Side-chain edits in a nanobody designed against Methylococcus UPF0250 protein MCA0107

The starting design was a 121-residue nanobody (VHH) modelled against the strands and an adjoining helix of UPF0250 protein MCA0107 from Methylococcus. All structures and binding effects described here came from computational prediction, not from experiment.

Target: MSLDALLEFPCEFPIKVFGPAEGDFAASVEAAVRLAAPELEELGVAVRASGGGRFVAVTVTFIASSQAQIEAIYQRIGTLPGVLMVL

Starting design: EVQLVESGGGLVQPGGSLRLSCAASGRTSGIFPLGWFRQAPGKGRELVASIRVSDGSTYYPDSVEGRFTISRDNAKRMVYLQMNSLRAEDTAVYYCAANRIDESGTFSRYWGQGTQVTVSS

Backbone model:
């Protein structure tokens, strides 16, 4: 999907991030979210091995308060070393 | 905005080859990974290849490693997926995907419409 969706806030918003299986990639994703949106009260983090163990898929889920909050989170995640794709 | 258009899908026999192409147009500066996903009927989307723009490094899951190759032609704004030694389990709709961060720091995600690959005897 190449178009942004219109969202009604507050809303539950998931972001899935693929990255290398080595290192602390999942912790880096969580830290990036916390830095981009320090106001979040709750942050769901789920980690799943992917690609036969070559990747991890990290899903972060939060209650988004605005489009600007979501964009700040995506921007911070997108600059992490080793990101393979963000959904 | 960026538009992604896939082509090259089709019907192929097991053991055969196909090359998928993804043409990127529009405001393509700031694209930083490019990838291919596939989705078989009744399954979720699976990442099958990724290439990082900054250094050209590539990643593949075990299911396709050694058989699939992602590559870029920067001048033509094209991304390719060479698929060799195809198997029935490779049957899926294949999607090109890109992430972009623009000069203002705005993040965007882009998907193509998909191209069908069917591996059948």
């Amino acid at each position: 999907m190449s178009l942004d969706a219109l969202l009604e806030f507050p809303c539950e918003f998931p972001i899935k991030v693929f990255g290398p299986a080595e290192g602390d990639f999942a912790a880096s994703v969580e830290a990036a979210v916390r830095l981009a949106a320090p106001e979040l009260e709750e942050l769901g983090v789920a980690v799943r091995a992917s690609g036969g163990g070559r990747f991890v898929a990290v899903t972060v889920t939060f209650i988004a308060s605005s489009q600007a909050q979501i964009e700040a989170i995506y921007q911070r995640i997108g600059t992490l070393p080793g990101v393979l794709m963000v959904l | 905005e960026v538009q992604l258009v896939e082509s090259g899908g089709g019907l192929v026999q097991p053991g055969g080859s196909l090359r998928l192409s993804c043409a990127a147009s529009g405001r393509t500066s700031g694209i930083f990974p490019l990838g291919w996903f596939r989705q078989a009927p009744g399954k979720g989307r699976e990442l099958v290849a990724s290439i990082r723009v900054s250094d050209g490094s590539t990643y593949y899951p075990d299911s396709v490693e050694g058989r699939f190759t992602i590559s870029r032609d920067n001048a033509k704004r094209m991304v390719y997926l060479q698929m060799n030694s195809l198997r029935a389990e490779d049957t899926a709709v294949y999607y090109c995907a890109a992430n972009r961060i623009d000069e203002s720091g705005t993040f965007s995600r882009y998907w193509g419409q998909g191209t069908q690959v069917t591996v059948s005897s």

Residues were numbered sequentially along each chain, not by an antibody scheme. The binder's CDR loops surrounded the target's terminal strand, Leu84 to Leu87, and CDR3 also reached the helix bearing Tyr74 and Gly78. Framework residues Phe37, Leu47 and Trp111 covered hydrophobic target surface, while Asp62 and Glu65 formed salt bridges with target Arg54. Each round edited the best design so far, termed the parent.

1. I101N replaced a CDR3 isoleucine that rested on target Gly78. Predicted target engagement fell sharply, and the edit was dropped. The variant could not be placed reliably. Glycine leaves a helix surface exposed, and a hydrophobic side chain probably covered it better than a polar amide.

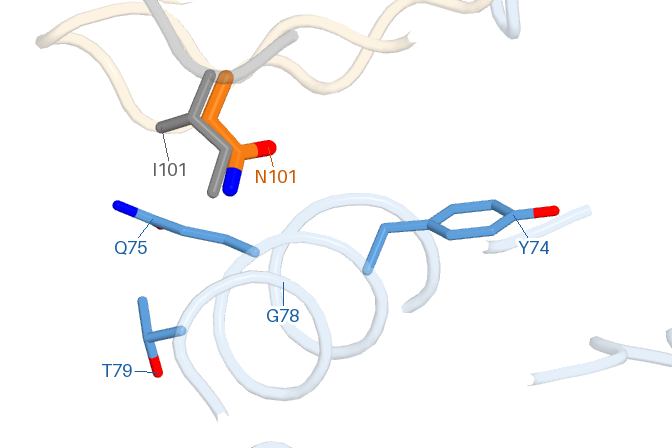
I101N near target Tyr74, Gln75, Gly78 and Thr79, with the old side chain gray, the new one orange and target residues blue. These views use one predicted model apiece and draw its polar contacts as dashes; the text counts only contacts that most of the models share.

2. L34F changed a CDR1 leucine that grazed target Met85. With this edit, modelled association improved greatly, and the variant became the parent. Phe34 likewise only grazed Met85, while binder Pro61 and Asp62 lost contacts with target Gly51 and binder Arg109 stopped packing against target Tyr74. These contacts did not explain the gain, which may have reflected packing within the nanobody.

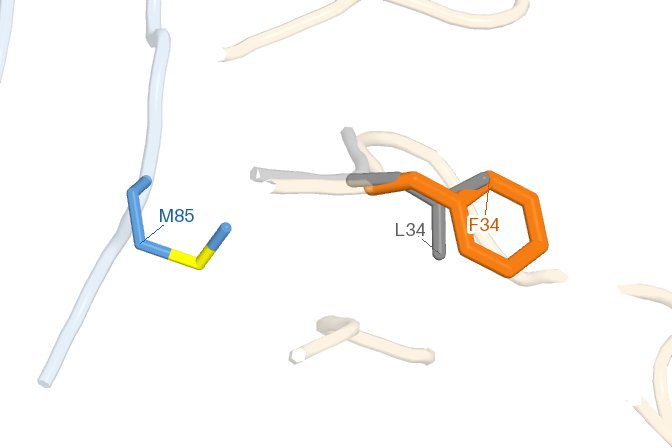
L34F beside target Met85.

3. R109H exchanged a CDR3 arginine that lay against target Leu87. The variant was predicted to underperform the parent and was discarded. Histidine kept the Leu87 contact, suggesting that arginine's reach or positive charge contributed something beyond that packing.

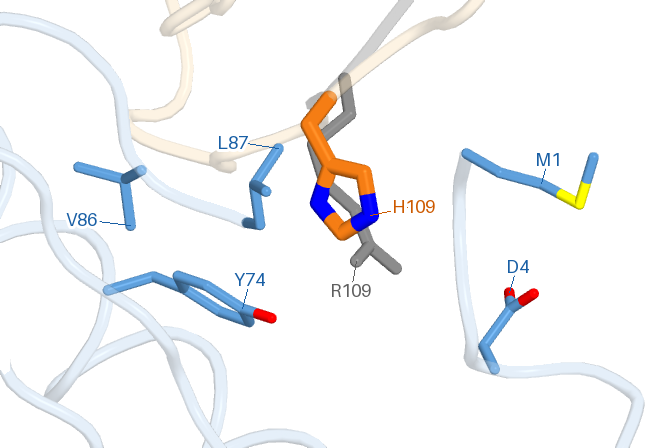
R109H with target Met1, Asp4, Tyr74, Val86 and Leu87.

4. S108A removed the hydroxyl from a CDR3 serine with no stable target contact. The prediction placed it about level with the parent, which was retained. Ala108 also stayed free of the target, and a new hydrogen bond from binder Arg52 to the backbone of target Gly82 brought no evident benefit.

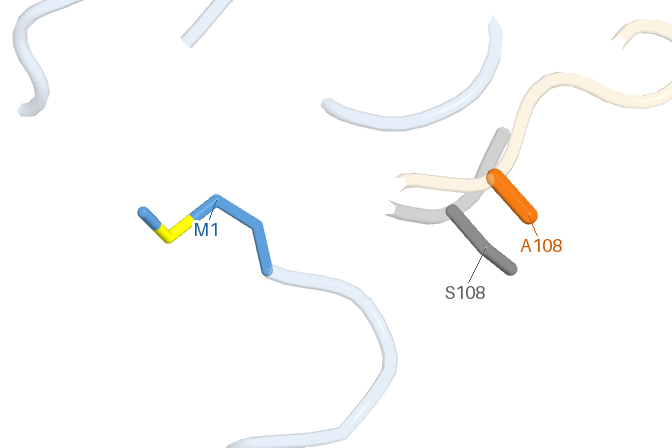
S108A near target Met1.

5. R109V put a short, branched side chain in place of the arginine lying on target Leu87. Relative to the parent, it lowered predicted affinity and was not kept. Valine only brushed target Met1 and Val86, and was probably too short to maintain the Leu87 packing.

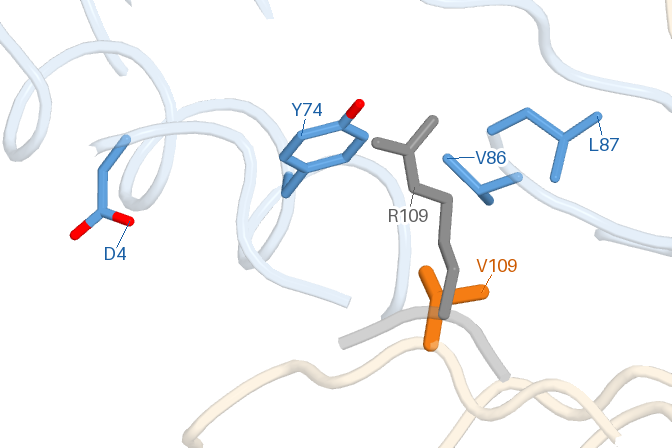
R109V with target Asp4, Tyr74, Val86 and Leu87.

6. F107V replaced the CDR3 ring seated against target Tyr74 and Val86. Computed engagement was greatly reduced, and the parent stood. No dependable binding arrangement emerged. Valine presumably could not span helix and strand as phenylalanine did, implying that size mattered as well as hydrophobicity.

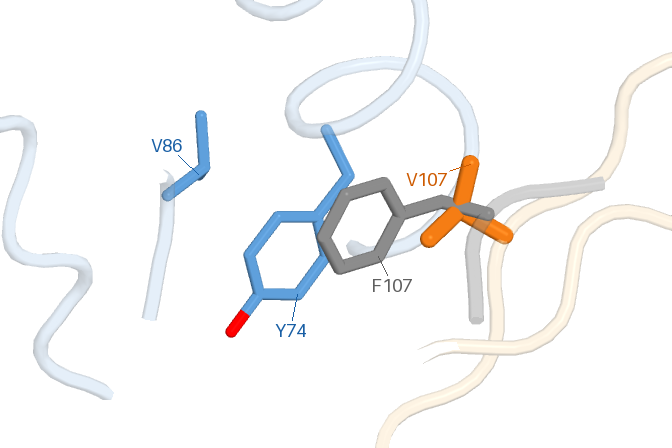
F107V beside target Tyr74 and Val86.

7. T58W introduced tryptophan at a CDR2 position that lacked a persistent target contact. Association appeared to improve in the model, and the edit was carried forward. Trp58 packed against target Phe55, its broad indole ring probably burying aromatic surface beyond threonine's reach.

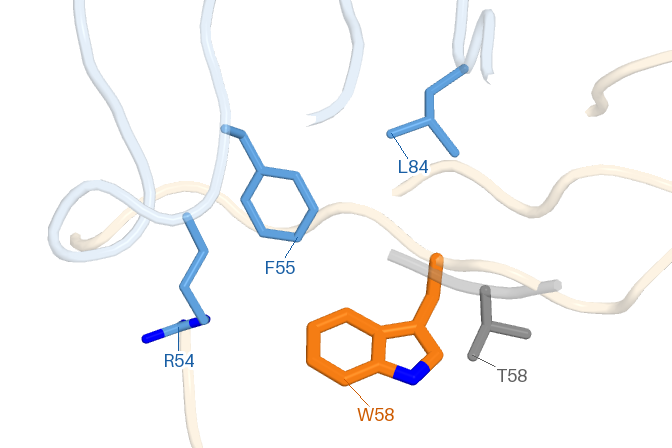
T58W with target Arg54, Phe55 and Leu84.

8. N99M replaced a CDR3 asparagine that touched target Val86 and hydrogen-bonded to its backbone. The variant was predicted to perform like the parent and was not adopted. Met99 lay against target Met85, and binder Phe32, Ser50 and Arg52 gained contacts with target Val86, Met85 and Leu80, respectively. Binder Asp62 lost its hydrogen bond to target Gly51, and binder Arg109 released target Tyr74 and Leu87. Gains and losses plausibly cancelled.

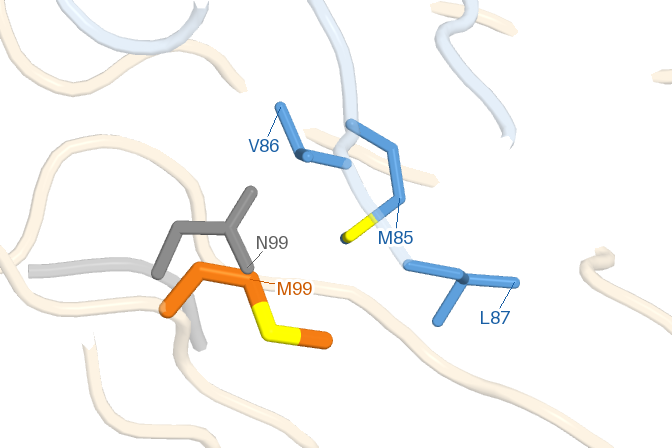
N99M beside target Met85, Val86 and Leu87.

9. S57G removed a CDR2 side chain that skimmed target Leu84. It ranked roughly level in the calculation, leaving the parent unchanged. Glycine remained marginal to Leu84, suggesting that the serine side chain contributed little. Binder Arg52 gained contacts with target Gly82 and Leu84, while binder Arg109 traded a hydrogen bond to target Tyr74 for one to the Met1 backbone.

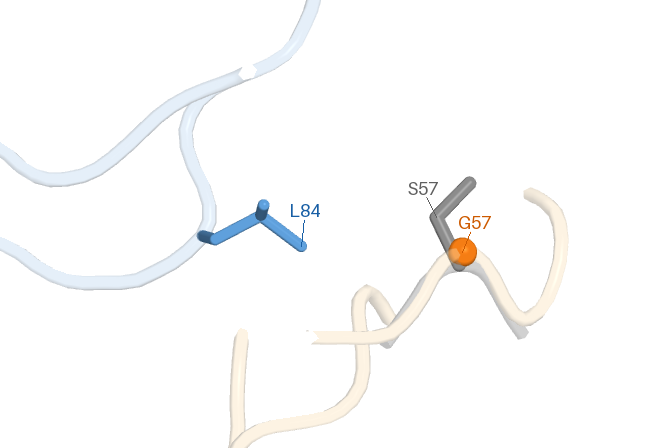
S57G near target Leu84.

10. R109H was repeated in the Trp58 parent, where the arginine both packed against target Leu87 and hydrogen-bonded to Tyr74. Against this baseline, it lowered predicted affinity severely and was rejected. Histidine made only glancing contacts with target Ser2, Tyr74, Val86 and Leu87, and binder Phe32 left target Val83. The penalty may have exceeded that of round 3 because both of arginine's interactions were lost here.

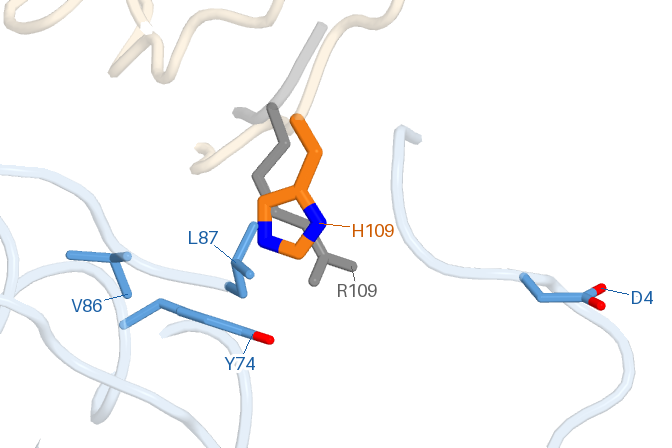
R109H with target Asp4, Tyr74, Val86 and Leu87.

11. S108N placed an amide at the CDR3 serine that had no steady partner on the target. Predicted engagement was comparable, and the parent was kept. Asparagine found no partner either, which, together with the alanine result, suggested a tolerant position.

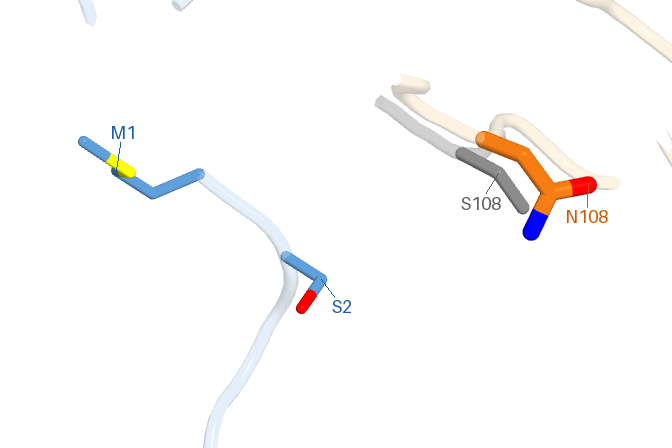
S108N near target Met1 and Ser2.

12. W58I exchanged the indole on target Phe55 for a smaller aliphatic group. Modelled association deteriorated, so tryptophan stayed. Isoleucine scarcely reached Phe55, supporting the inference that this position benefited from a large ring more than from hydrophobicity alone.

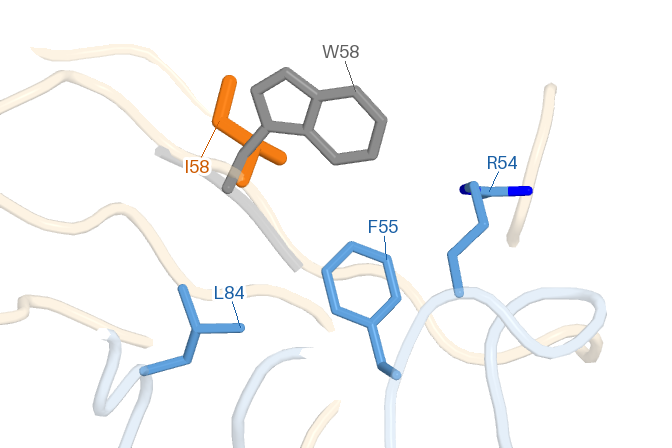
W58I with target Arg54, Phe55 and Leu84.

13. G105P altered a CDR3 glycine whose backbone hydrogen-bonded to target Gln75. The variant fell far short of the parent in the prediction and was set aside. Its placement was too uncertain to assign contacts. Proline restricts backbone angles and lacks an amide hydrogen, either of which could have disrupted the loop.

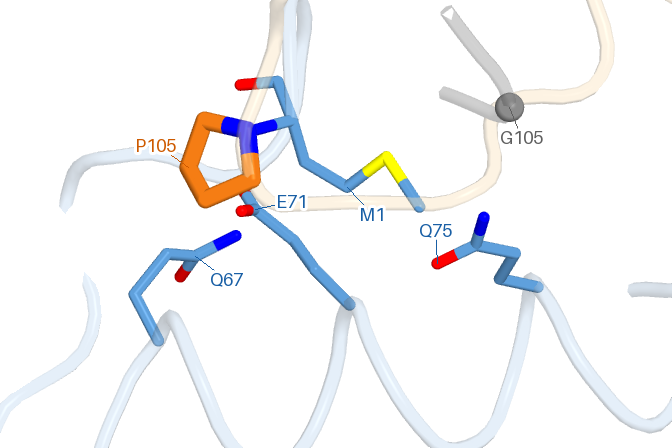
G105P laid onto the parent's pose, with target Met1, Gln67, Glu71 and Gln75.

14. P33V replaced a CDR1 proline that sat on target Leu84 and Met85. The calculation placed it above the parent, which it succeeded. Valine touched the same residues, so the contacts alone did not account for the improvement. A closer hydrophobic fit or a less constrained backbone may have helped.

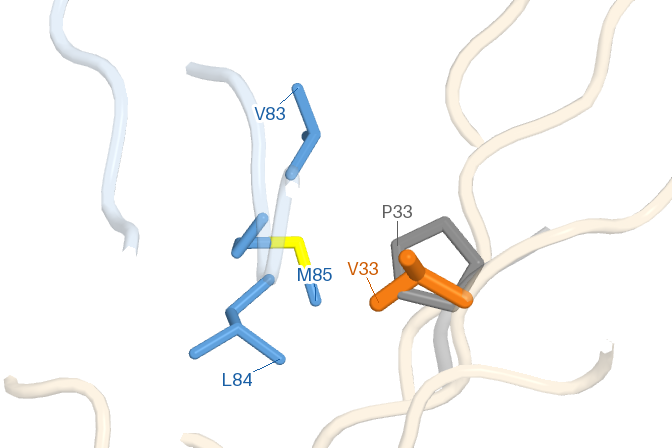
P33V beside target Val83, Leu84 and Met85.

15. S57I enlarged the CDR2 serine at the edge of target Leu84. Expected affinity dropped below the parent's, and serine was retained. Isoleucine still hardly met Leu84, while binder Arg52 lost its contacts with target Gly82 and Val83, and binder Trp58 came off target Phe55. Since glycine had been tolerated, branched bulk probably disturbed the neighbouring loop residues.

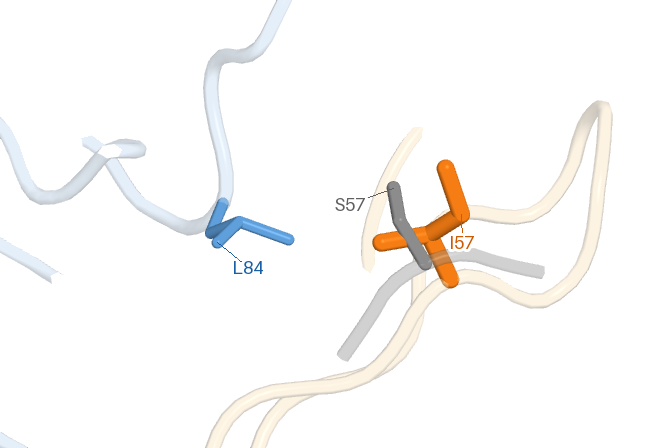
S57I near target Leu84.

16. F107D substituted a carboxylate for the ring on target Tyr74 and Val86. Predicted engagement was much weaker, and the edit was discarded. Aspartate kept the Tyr74 contact, joined by binder Arg109, but lost Val86. As with valine, the side chain was probably too small, and placing a charge on this nonpolar patch may have added a desolvation cost.

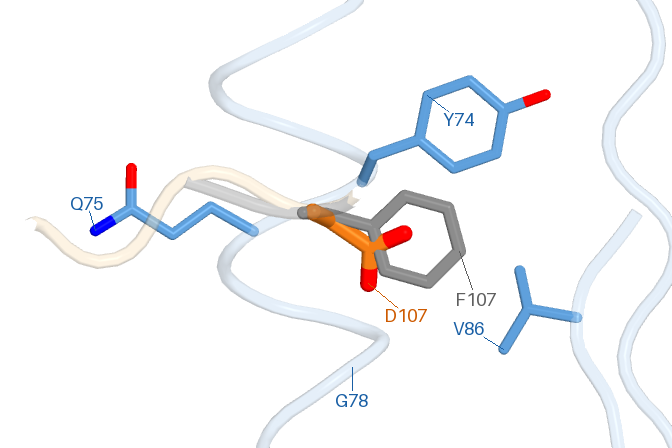
F107D with target Tyr74, Gln75, Gly78 and Val86.

17. G35A added a methyl group to a CDR1 glycine in slight contact with target Met85. Modelled association seemed to hold, and the parent remained. Ala35 and binder Asn99 both gained packing against Met85, so the site apparently accommodated a methyl group without rewarding it.

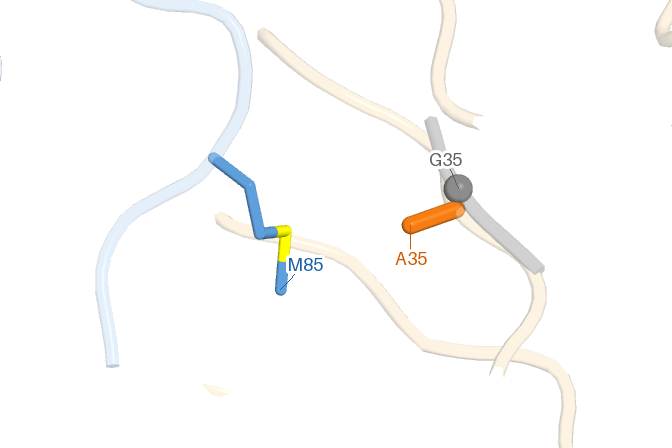
G35A beside target Met85.

The best design was the round 14 variant, L34F+T58W+P33V. It was predicted to bind far better than the starting design, and its interface was modelled with confidence.

Final design: EVQLVESGGGLVQPGGSLRLSCAASGRTSGIFVFGWFRQAPGKGRELVASIRVSDGSWYYPDSVEGRFTISRDNAKRMVYLQMNSLRAEDTAVYYCAANRIDESGTFSRYWGQGTQVTVSS

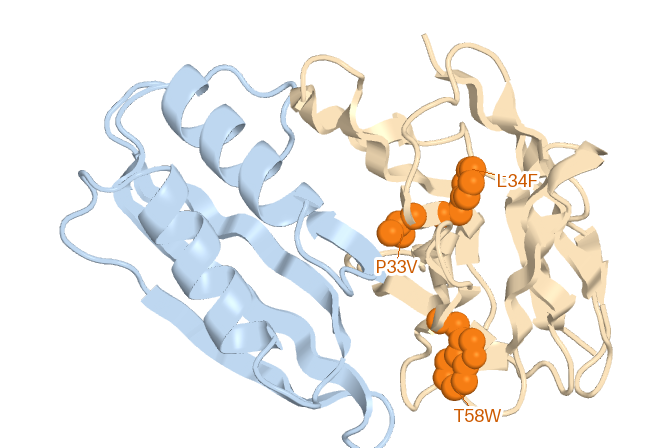
The final complex, with the target pale blue, the binder pale orange and the side chains changed by L34F+T58W+P33V as orange spheres.

Overall, the predictions favored hydrophobic cover of the target's terminal strand, supplied by binder Val33, Phe37, Leu47 and Trp111. Alongside it, binder Arg52, Ser50 and Asn99 hydrogen-bonded to the backbone of target Val83, Leu84 and Val86, although methionine served about as well at position 99. Target Phe55 was best met by large aromatic side chains, binder Trp58 and Tyr59. At the target helix, the preferred binder residues were hydrophobic Ile101 over Gly78 and aromatic Phe107 bridging Tyr74 and Val86. The long arginine was favored at binder position 109, as was phenylalanine at 34 despite little direct contact.

The predictions disfavored a polar amide at binder position 101, smaller or charged residues at 107, shorter ones at 58 and 109, proline at 105 and branched bulk at 57. Modest changes at 35 and 108 were tolerated, but added contacts did not by themselves improve predicted binding.